# An antibody Fv against Bradyrhizobium Blr8002

The binder covered a stretch of β-sheet on the Bradyrhizobium protein Blr8002, where aromatic side chains lay between a short helix and several charged loops. All structures and binding effects here came from a model's calculations, not from measurement.

Target sequence: MELWMRALIIDPFKKEIREFEIEKSLCAYQAAVGGFIEFAVFIDRRDVLYVADLAKWPERFLVGAQRSYSGCGLVIGTTRDGDAAPAKVSADALRGVVRFP

Starting Fv: VH: QVQLVQSGAEVKKPGESLKISCKGSGYSFTEHWIGWVRQKPGKGLEWVGIIFAGYGKTRYSPSFQGLVTFSADKSSSTAYLQWSSLQASDTAIYYCARTPLPFGEDSFGVWGQGTTVTVSS VL: QSVLTQPPSASGTPGQRVTISCSGGSSIKGISTINWYQQLPATAPKLLIYNYDIRPSGVSDRFSGSKSGTSASLAISGLQSVDEADYFCAAYDTSLKRVLFGGGTKLTVL

Here is the predicted structure of the unmutated complex.
Amino acid sequence: MELWMRALIIDPFKKEIREFEIEKSLCAYQAAVGGFIEFAVFIDRRDVLYVADLAKWPERFLVGAQRSYSGCGLVIGTTRDGDAAPAKVSADALRGVVRFP
Amino acid sequence: QVQLVQSGAEVKKPGESLKISCKGSGYSFTEHWIGWVRQKPGKGLEWVGIIFAGYGKTRYSPSFQGLVTFSADKSSSTAYLQWSSLQASDTAIYYCARTPLPFGEDSFGVWGQGTTVTVSS
Amino acid sequence: QSVLTQPPSASGTPGQRVTISCSGGSSIKGISTINWYQQLPATAPKLLIYNYDIRPSGVSDRFSGSKSGTSASLAISGLQSVDEADYFCAAYDTSLKRVLFGGGTKLTVL
């Protein structure tokens, strides 16, 4: 069992997307988004975006045409049974669907 | 093996209180939401709401807000659904279910067997 | 108020393909996923499909899902008598942060 996995962070404070390795733990996920983690949307079949619950930072990012989120977003993958898995989306592909207003 | 085992059937009268249980095993109880789903006789599924077992954070369906209370006991890995005053319209099967993702809220992958609650005078 | 609309019933004969639709109501704007549950008689629901088209482990590949806008379909190929059940779609609304179930479809295998 791997304790660490590939993830991506969407950082609206720096207006960039970074790849990194994150520990497979609730604590690490919540540290990455800066709060209590909540599900936002599937990026693709197996990659999921998570954000901080009740986030109120003025720094935001958009995914697609209509989905706006405050603060940092964490992108990790899932297995068919919904367990956390390494992210599959490339940073370049994610940049193609993310905008910083 | 991930399992949710619910408490047994209940027969109650209107106005009585009730607390039913859902015991989880085979997974990290404090890292998952537990959802409650009602099914009245011959009817479909209704989302009652969810509780995050680790912190006790809750989200209730508007139809149930103020009518039921969720709680969770980390030491026994048990979630609870509670009424302070049952009505005949509460007669139904109540399911608990766990989200597949540790912090997901969107689907229910593992279900308990259901608790039948009958409220009649 | 949101309504997920399913046909109340569907039928087919063994070996056929049956499709069950699920349409979002006009008041649902934040749908991020649609999931499908099977409920065999006198049993708890079972997750068949999540996020429109993903099958969990242990679910037969005879079950498939698809998406069209805010609508979804469940297809059952190679229909078998054991598929006779109620089928529910459900949506997660990220704006309201709640799950909404469809009314269910009773599938009869003739």

Binder residues carry H: (heavy) or L: (light), numbered sequentially along each chain; target residues have no prefix. Each candidate was made from, and compared with, the incumbent, the best design so far.

## CDR-H3 and the surrounding contacts

The first candidate combined H:F103W, L:N51L, L:R55E and L:P56D. H:F103 had nestled among L26, Y29, I37 and Y50, and L:N51 against F42; L:R55 had hydrogen-bonded to the R80 backbone, while L:P56 grazed R80 and D81. Predicted affinity decreased sharply, and no reliable complex emerged. Crowding by tryptophan or new acids near D81 could have contributed.

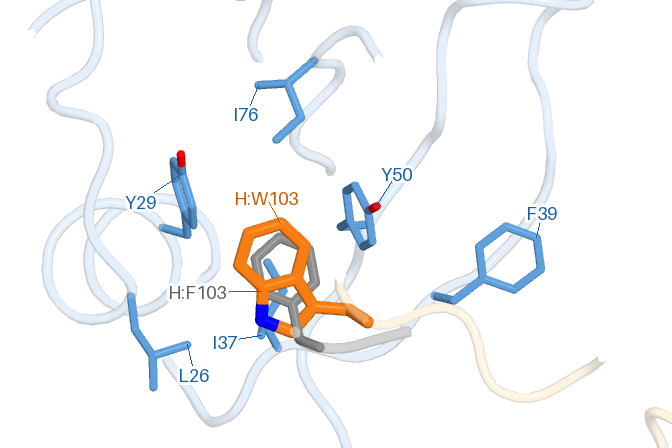
H:F103W is shown with L26, Y29, I37 and Y50, the old side chain gray, the new one orange and target residues blue. Each close-up shows one of several predicted models, with close polar atoms joined by dashes; some don't hold up in repeat predictions, and the text doesn't count them.

Next came H:L101T, H:F103Y, L:S32Y and L:K97G. Besides the H:F103 site, these involved H:L101 on T78 and G82, L:S32 skimming F39–V41 and R67, and L:K97's salt bridges to E38 and D53. The candidate ranked far lower, without a trustworthy binding mode. Glycine could not supply those bridges, but no swap could be blamed individually.

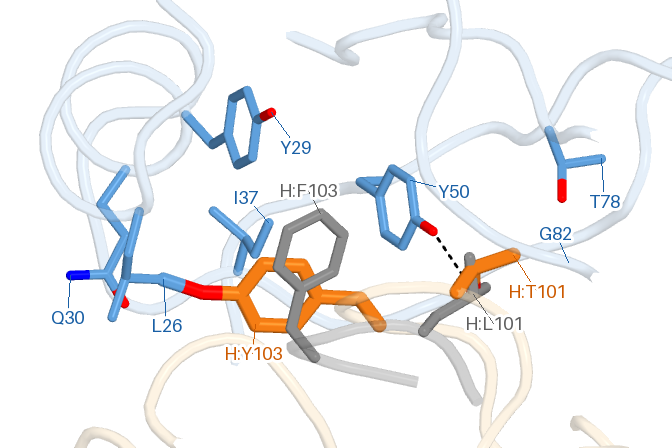
H:F103Y and H:L101T are shown with L26, Y29, I37, Y50, T78 and G82.

H:P100W replaced a proline that only brushed D81, G82 and D83. Predicted affinity increased, making this the incumbent. The tryptophan lay against D81 and hydrogen-bonded to the R80 backbone. Reaching this underused loop surface apparently outweighed the loss of L:K97's bridge to D53 and H:F52's contact with L26.

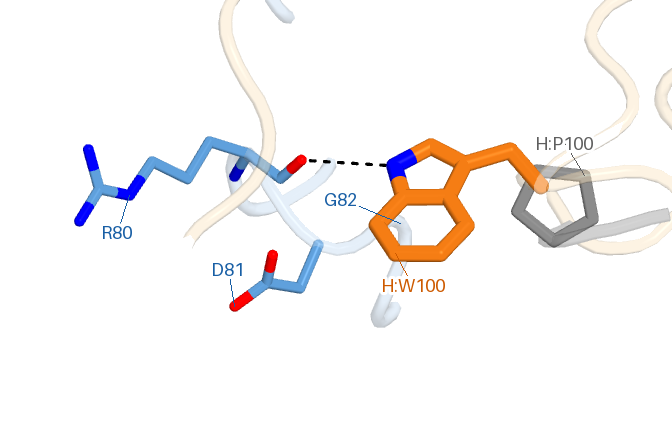
H:P100W is shown with R80, D81 and G82.

## The light-chain edge, from F42 to D81

L:S32T and L:N51Q enlarged a serine lightly touching V41 and R67 and an asparagine resting on F42. Together they were computed to be strongly unfavorable. The model could not place the binder confidently, hinting that at least one site had little spare room.

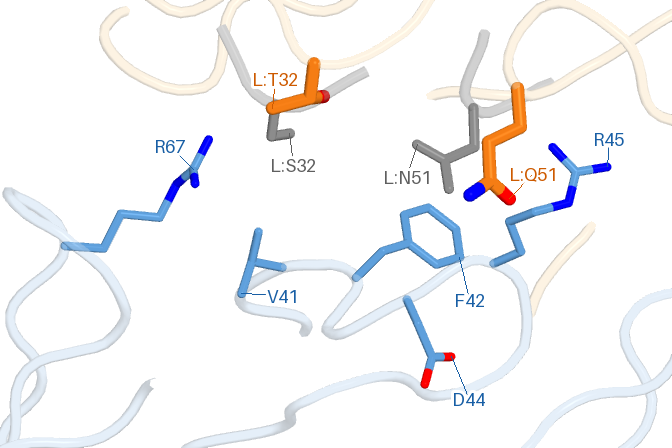
L:N51Q and L:S32T are shown with V41, F42, R45 and R67.

L:S57Q was paired with L:K97H. The serine had made two hydrogen bonds with D81, one involving backbone, and the lysine had bridged to E38. This pair ranked far lower and gave no dependable structure. Glutamine may have overshot D81, while the shorter, mostly uncharged histidine was probably a poor partner for E38.

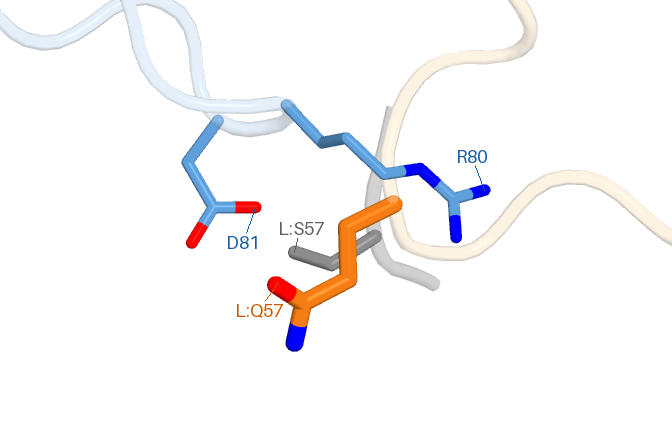
L:S57Q is shown with R80 and D81.

L:N51R and L:R55N changed the F42 contact and an arginine lying near the like-charged R80. Predicted affinity decreased. L:R51 kept F42 and hydrogen-bonded to the R45 backbone, and L:N55 made a backbone hydrogen bond with R80. However, H:W100 lost its bond to R80 and L:I31 its bond to R67, which may have outweighed the local gains.

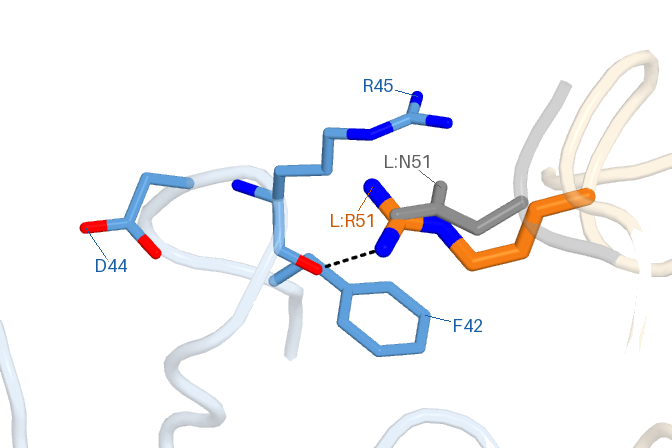
L:N51R is shown with F42, D44 and R45.

L:Y50F came with L:R55K, again at the arginine beside R80. The framework tyrosine had pressed on F42 and R80 and hydrogen-bonded to the T79 and R80 backbone. The combination was predicted to be deleterious. L:K55 made a backbone hydrogen bond with R80, but L:F50 merely grazed the loop, suggesting that the hydroxyl had anchored the ring.

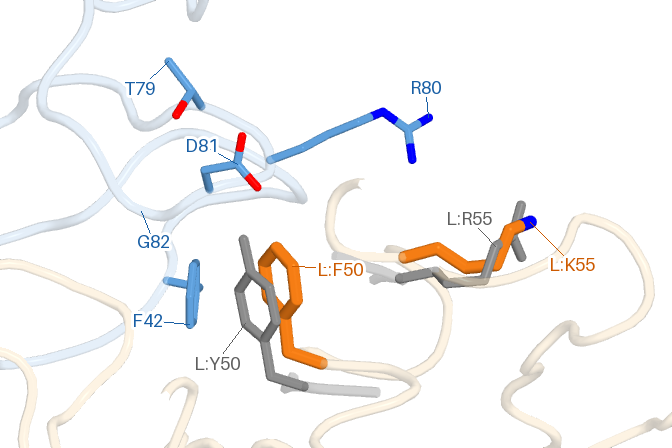
L:Y50F and L:R55K are shown with F42, T79, R80 and D81.

L:S57E alone altered the serine bonded to D81. Predicted affinity fell steeply, leaving no credible pose. A carboxylate would be expected to repel D81 and could not donate serine's hydrogen bond. Taken with the glutamine candidate, this suggested a need for a short donor.

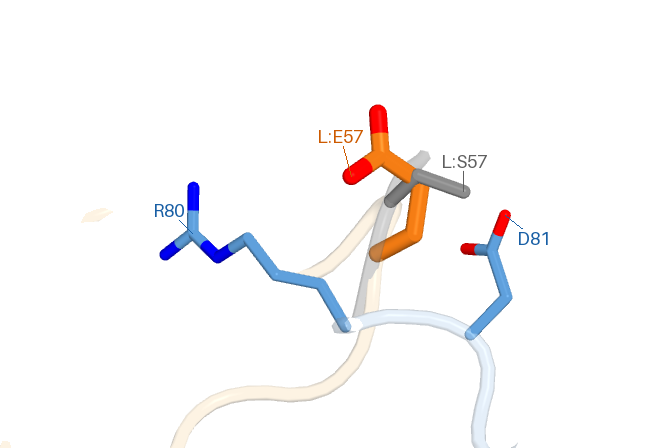
L:S57E is shown with R80 and D81.

## The L26 patch and the E38–F39 strand

H:Y55Q and H:F103Y changed two aromatics. H:Y55 had contacted F36 and hydrogen-bonded to the I37 backbone; H:F103 still sat among L26, Y29, I37 and Y50. The candidate ranked far higher and became the incumbent. H:Q55 lay on L26 and F36, and H:Y103 kept all its partners except Y50. H:W33 and H:F52 gained packing on F36, and H:F52 on L26, although H:W100's hydrogen bond lapsed. A snugger fit over this hydrophobic patch was plausible, but neither swap could be credited alone. Evidently H:F103Y was tolerable, despite its earlier appearance in a low-ranking combination.

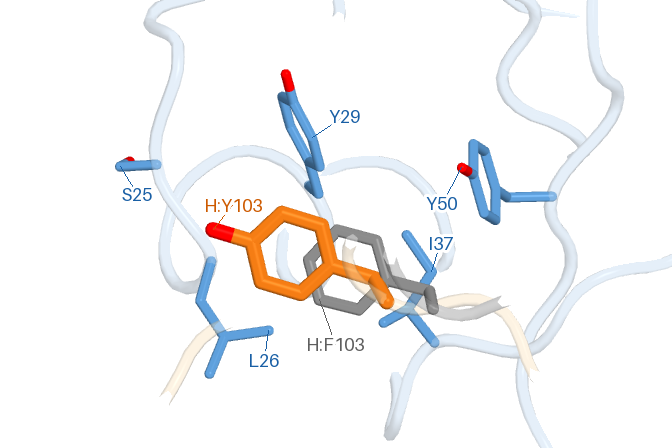
H:F103Y is shown with L26, Y29, I37 and Y50.

H:D106A and L:Y92L replaced two residues that both leaned on F39. The result was computed to be unfavorable. Leucine held the contact and alanine scarcely did, while H:E105 lost its E38 packing and its hydrogen bond to the F39 backbone. A looser grip on this strand was the likely cost.

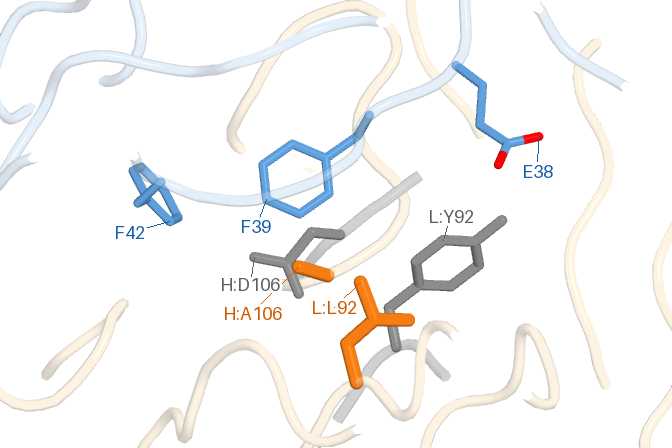
L:Y92L and H:D106A are shown with E38, F39 and F42.

L:P56E and L:Y92H changed the proline skirting R80 and D81 and the tyrosine on F39. This candidate ranked far lower. The glutamate found no stable partner, histidine hardly reached F39, and H:E105 lost the same two contacts. Both replacements of L:Y92 had thus accompanied that loss, suggesting that the tyrosine supported CDR-H3 against the strand.

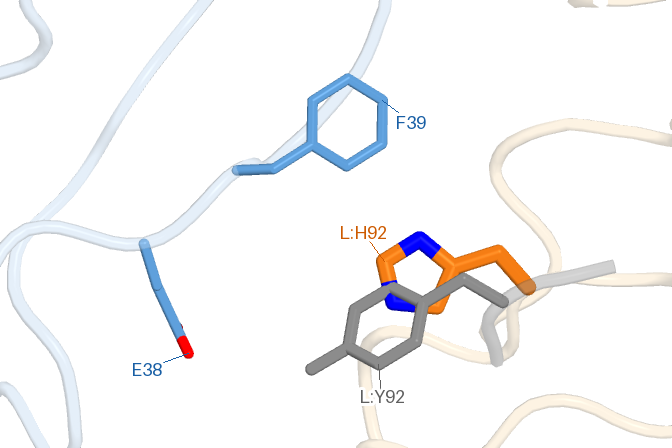
L:Y92H is shown with E38 and F39.

## The central sheet and the E38–D53 acidic pair

H:L101I, H:P102K, H:G104S and L:K97R came together. H:L101 had touched F39, F42, V48, T78 and G82; H:P102 had made a backbone hydrogen bond with Y50; H:G104 had grazed F39 and Y50; and L:K97 had bridged E38 and D53. The set was predicted to be beneficial and became the incumbent. L:R97 kept both bridges and added packing on L54, H:W100 regained its R80 bond, and L:T94 met A40. H:I101 retained only F42 and G82, while H:K102 and H:S104 matched their predecessors' contacts. Arginine's broad charged group may have helped, though its effect was not isolated.

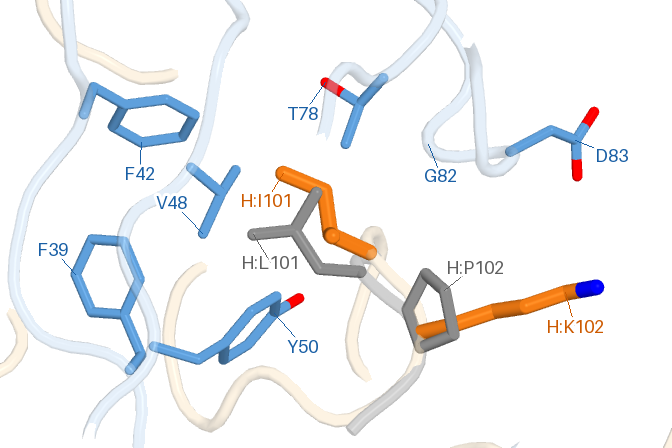
H:L101I and H:P102K are shown with F39, F42, V48, Y50, T78 and G82.

Another candidate carried H:Q55I, H:E105R, L:Y50W and L:R97Y. H:Q55 had touched L26 and F36 and hydrogen-bonded to Q30, and H:E105 had bonded to the F39 backbone beside the like-charged E38. L:Y50 had held the T79–R80 backbone, and L:R97 the acidic pair. Predicted affinity decreased greatly. H:R105 bridged E38 and D53, but L:Y97 could not, and H:R59 lost D53. H:I55 kept only F36, and L:W50 lost the T79 bond. The new bridges apparently could not repay so many losses.

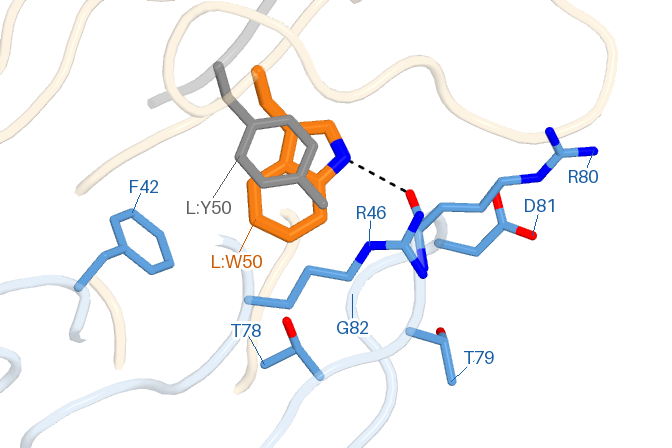
L:Y50W is shown with F42, T79 and R80.

H:D106A then appeared alone, trimming the aspartate on F39. It was predicted to be neutral, and the incumbent stayed. Alanine still contacted F39, so the carboxylate seemed dispensable. That pointed to L:Y92L as the costlier half of the earlier pair, although the background had since changed.

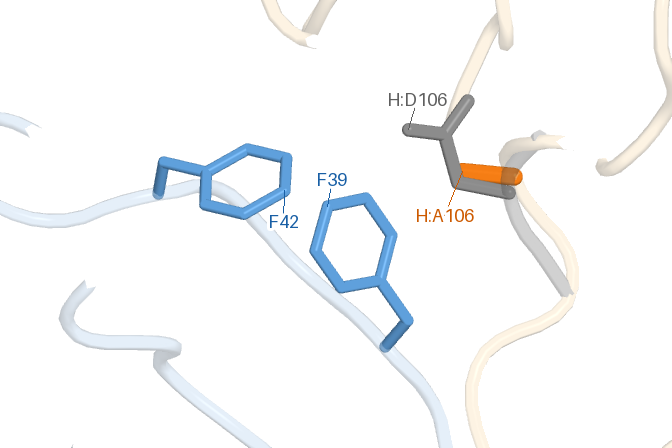
H:D106A is shown with F39 and F42.

H:D106H was combined with L:S32R, L:I54T and L:T94S. H:D106 had touched F39, and L:S32 had bonded to the A40 backbone while contacting V41 and R67. L:I54 had rested on R45 and R46, and L:T94 on A40. The candidate ranked lower. H:H106 added F42 and L:T54 shifted to R80, but L:S94 lost steady contact. L:R32 traded the A40 bond for one to Y69 and put positive charge beside R67, which lost its bond to L:I31. That repulsion was one plausible cause.

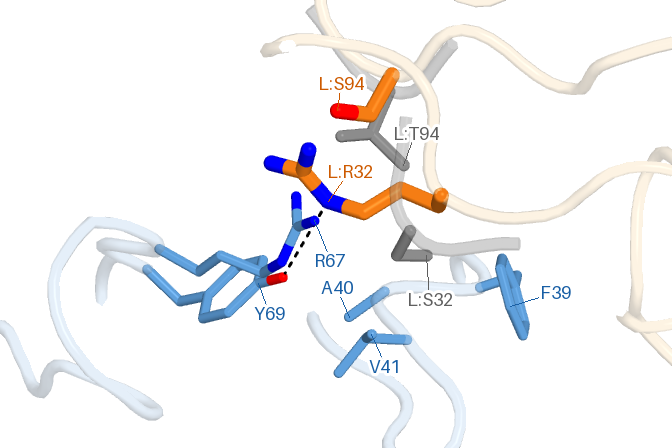
L:S32R and L:T94S are shown with A40, V41, R67 and Y69.

## The whole interface

The best design carried H:Y55Q, H:P100W, H:L101I, H:P102K, H:F103Y, H:G104S and L:K97R. It ranked far higher than the start, with a confidently predicted interface.

Final Fv: VH: QVQLVQSGAEVKKPGESLKISCKGSGYSFTEHWIGWVRQKPGKGLEWVGIIFAGQGKTRYSPSFQGLVTFSADKSSSTAYLQWSSLQASDTAIYYCARTWIKYSEDSFGVWGQGTTVTVSS VL: QSVLTQPPSASGTPGQRVTISCSGGSSIKGISTINWYQQLPATAPKLLIYNYDIRPSGVSDRFSGSKSGTSASLAISGLQSVDEADYFCAAYDTSLRRVLFGGGTKLTVL

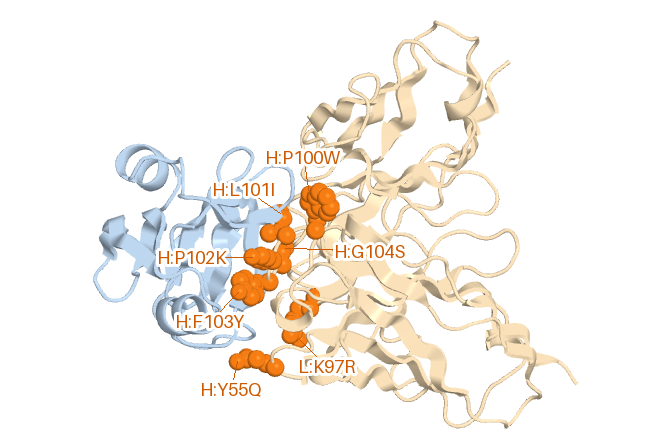
The final complex is shown with the target pale blue, the binder pale orange and the changed side chains as orange spheres.

The predictions favored covering L26, Y29, F36 and I37 with aromatics at H:33, H:52 and H:103, alongside glutamine at H:55. On the sheet, they favored tyrosine at L:92 against F39 and an aliphatic side chain at H:101 against F42, while H:106 tolerated alanine. E38 and D53 were best met by positive side chains at H:59 and L:97. The T79–D81 loop suited hydrogen-bond donors of the right reach: tryptophan at H:100, tyrosine at L:50 and serine at L:57.

The clearest thing to avoid was an acid at L:57, facing D81. On weaker evidence from combined swaps, the predictions also disfavored enlarging L:S32 or L:N51, placing acids at L:56, replacing L:Y50 or L:Y92, and removing the positive charge at L:97.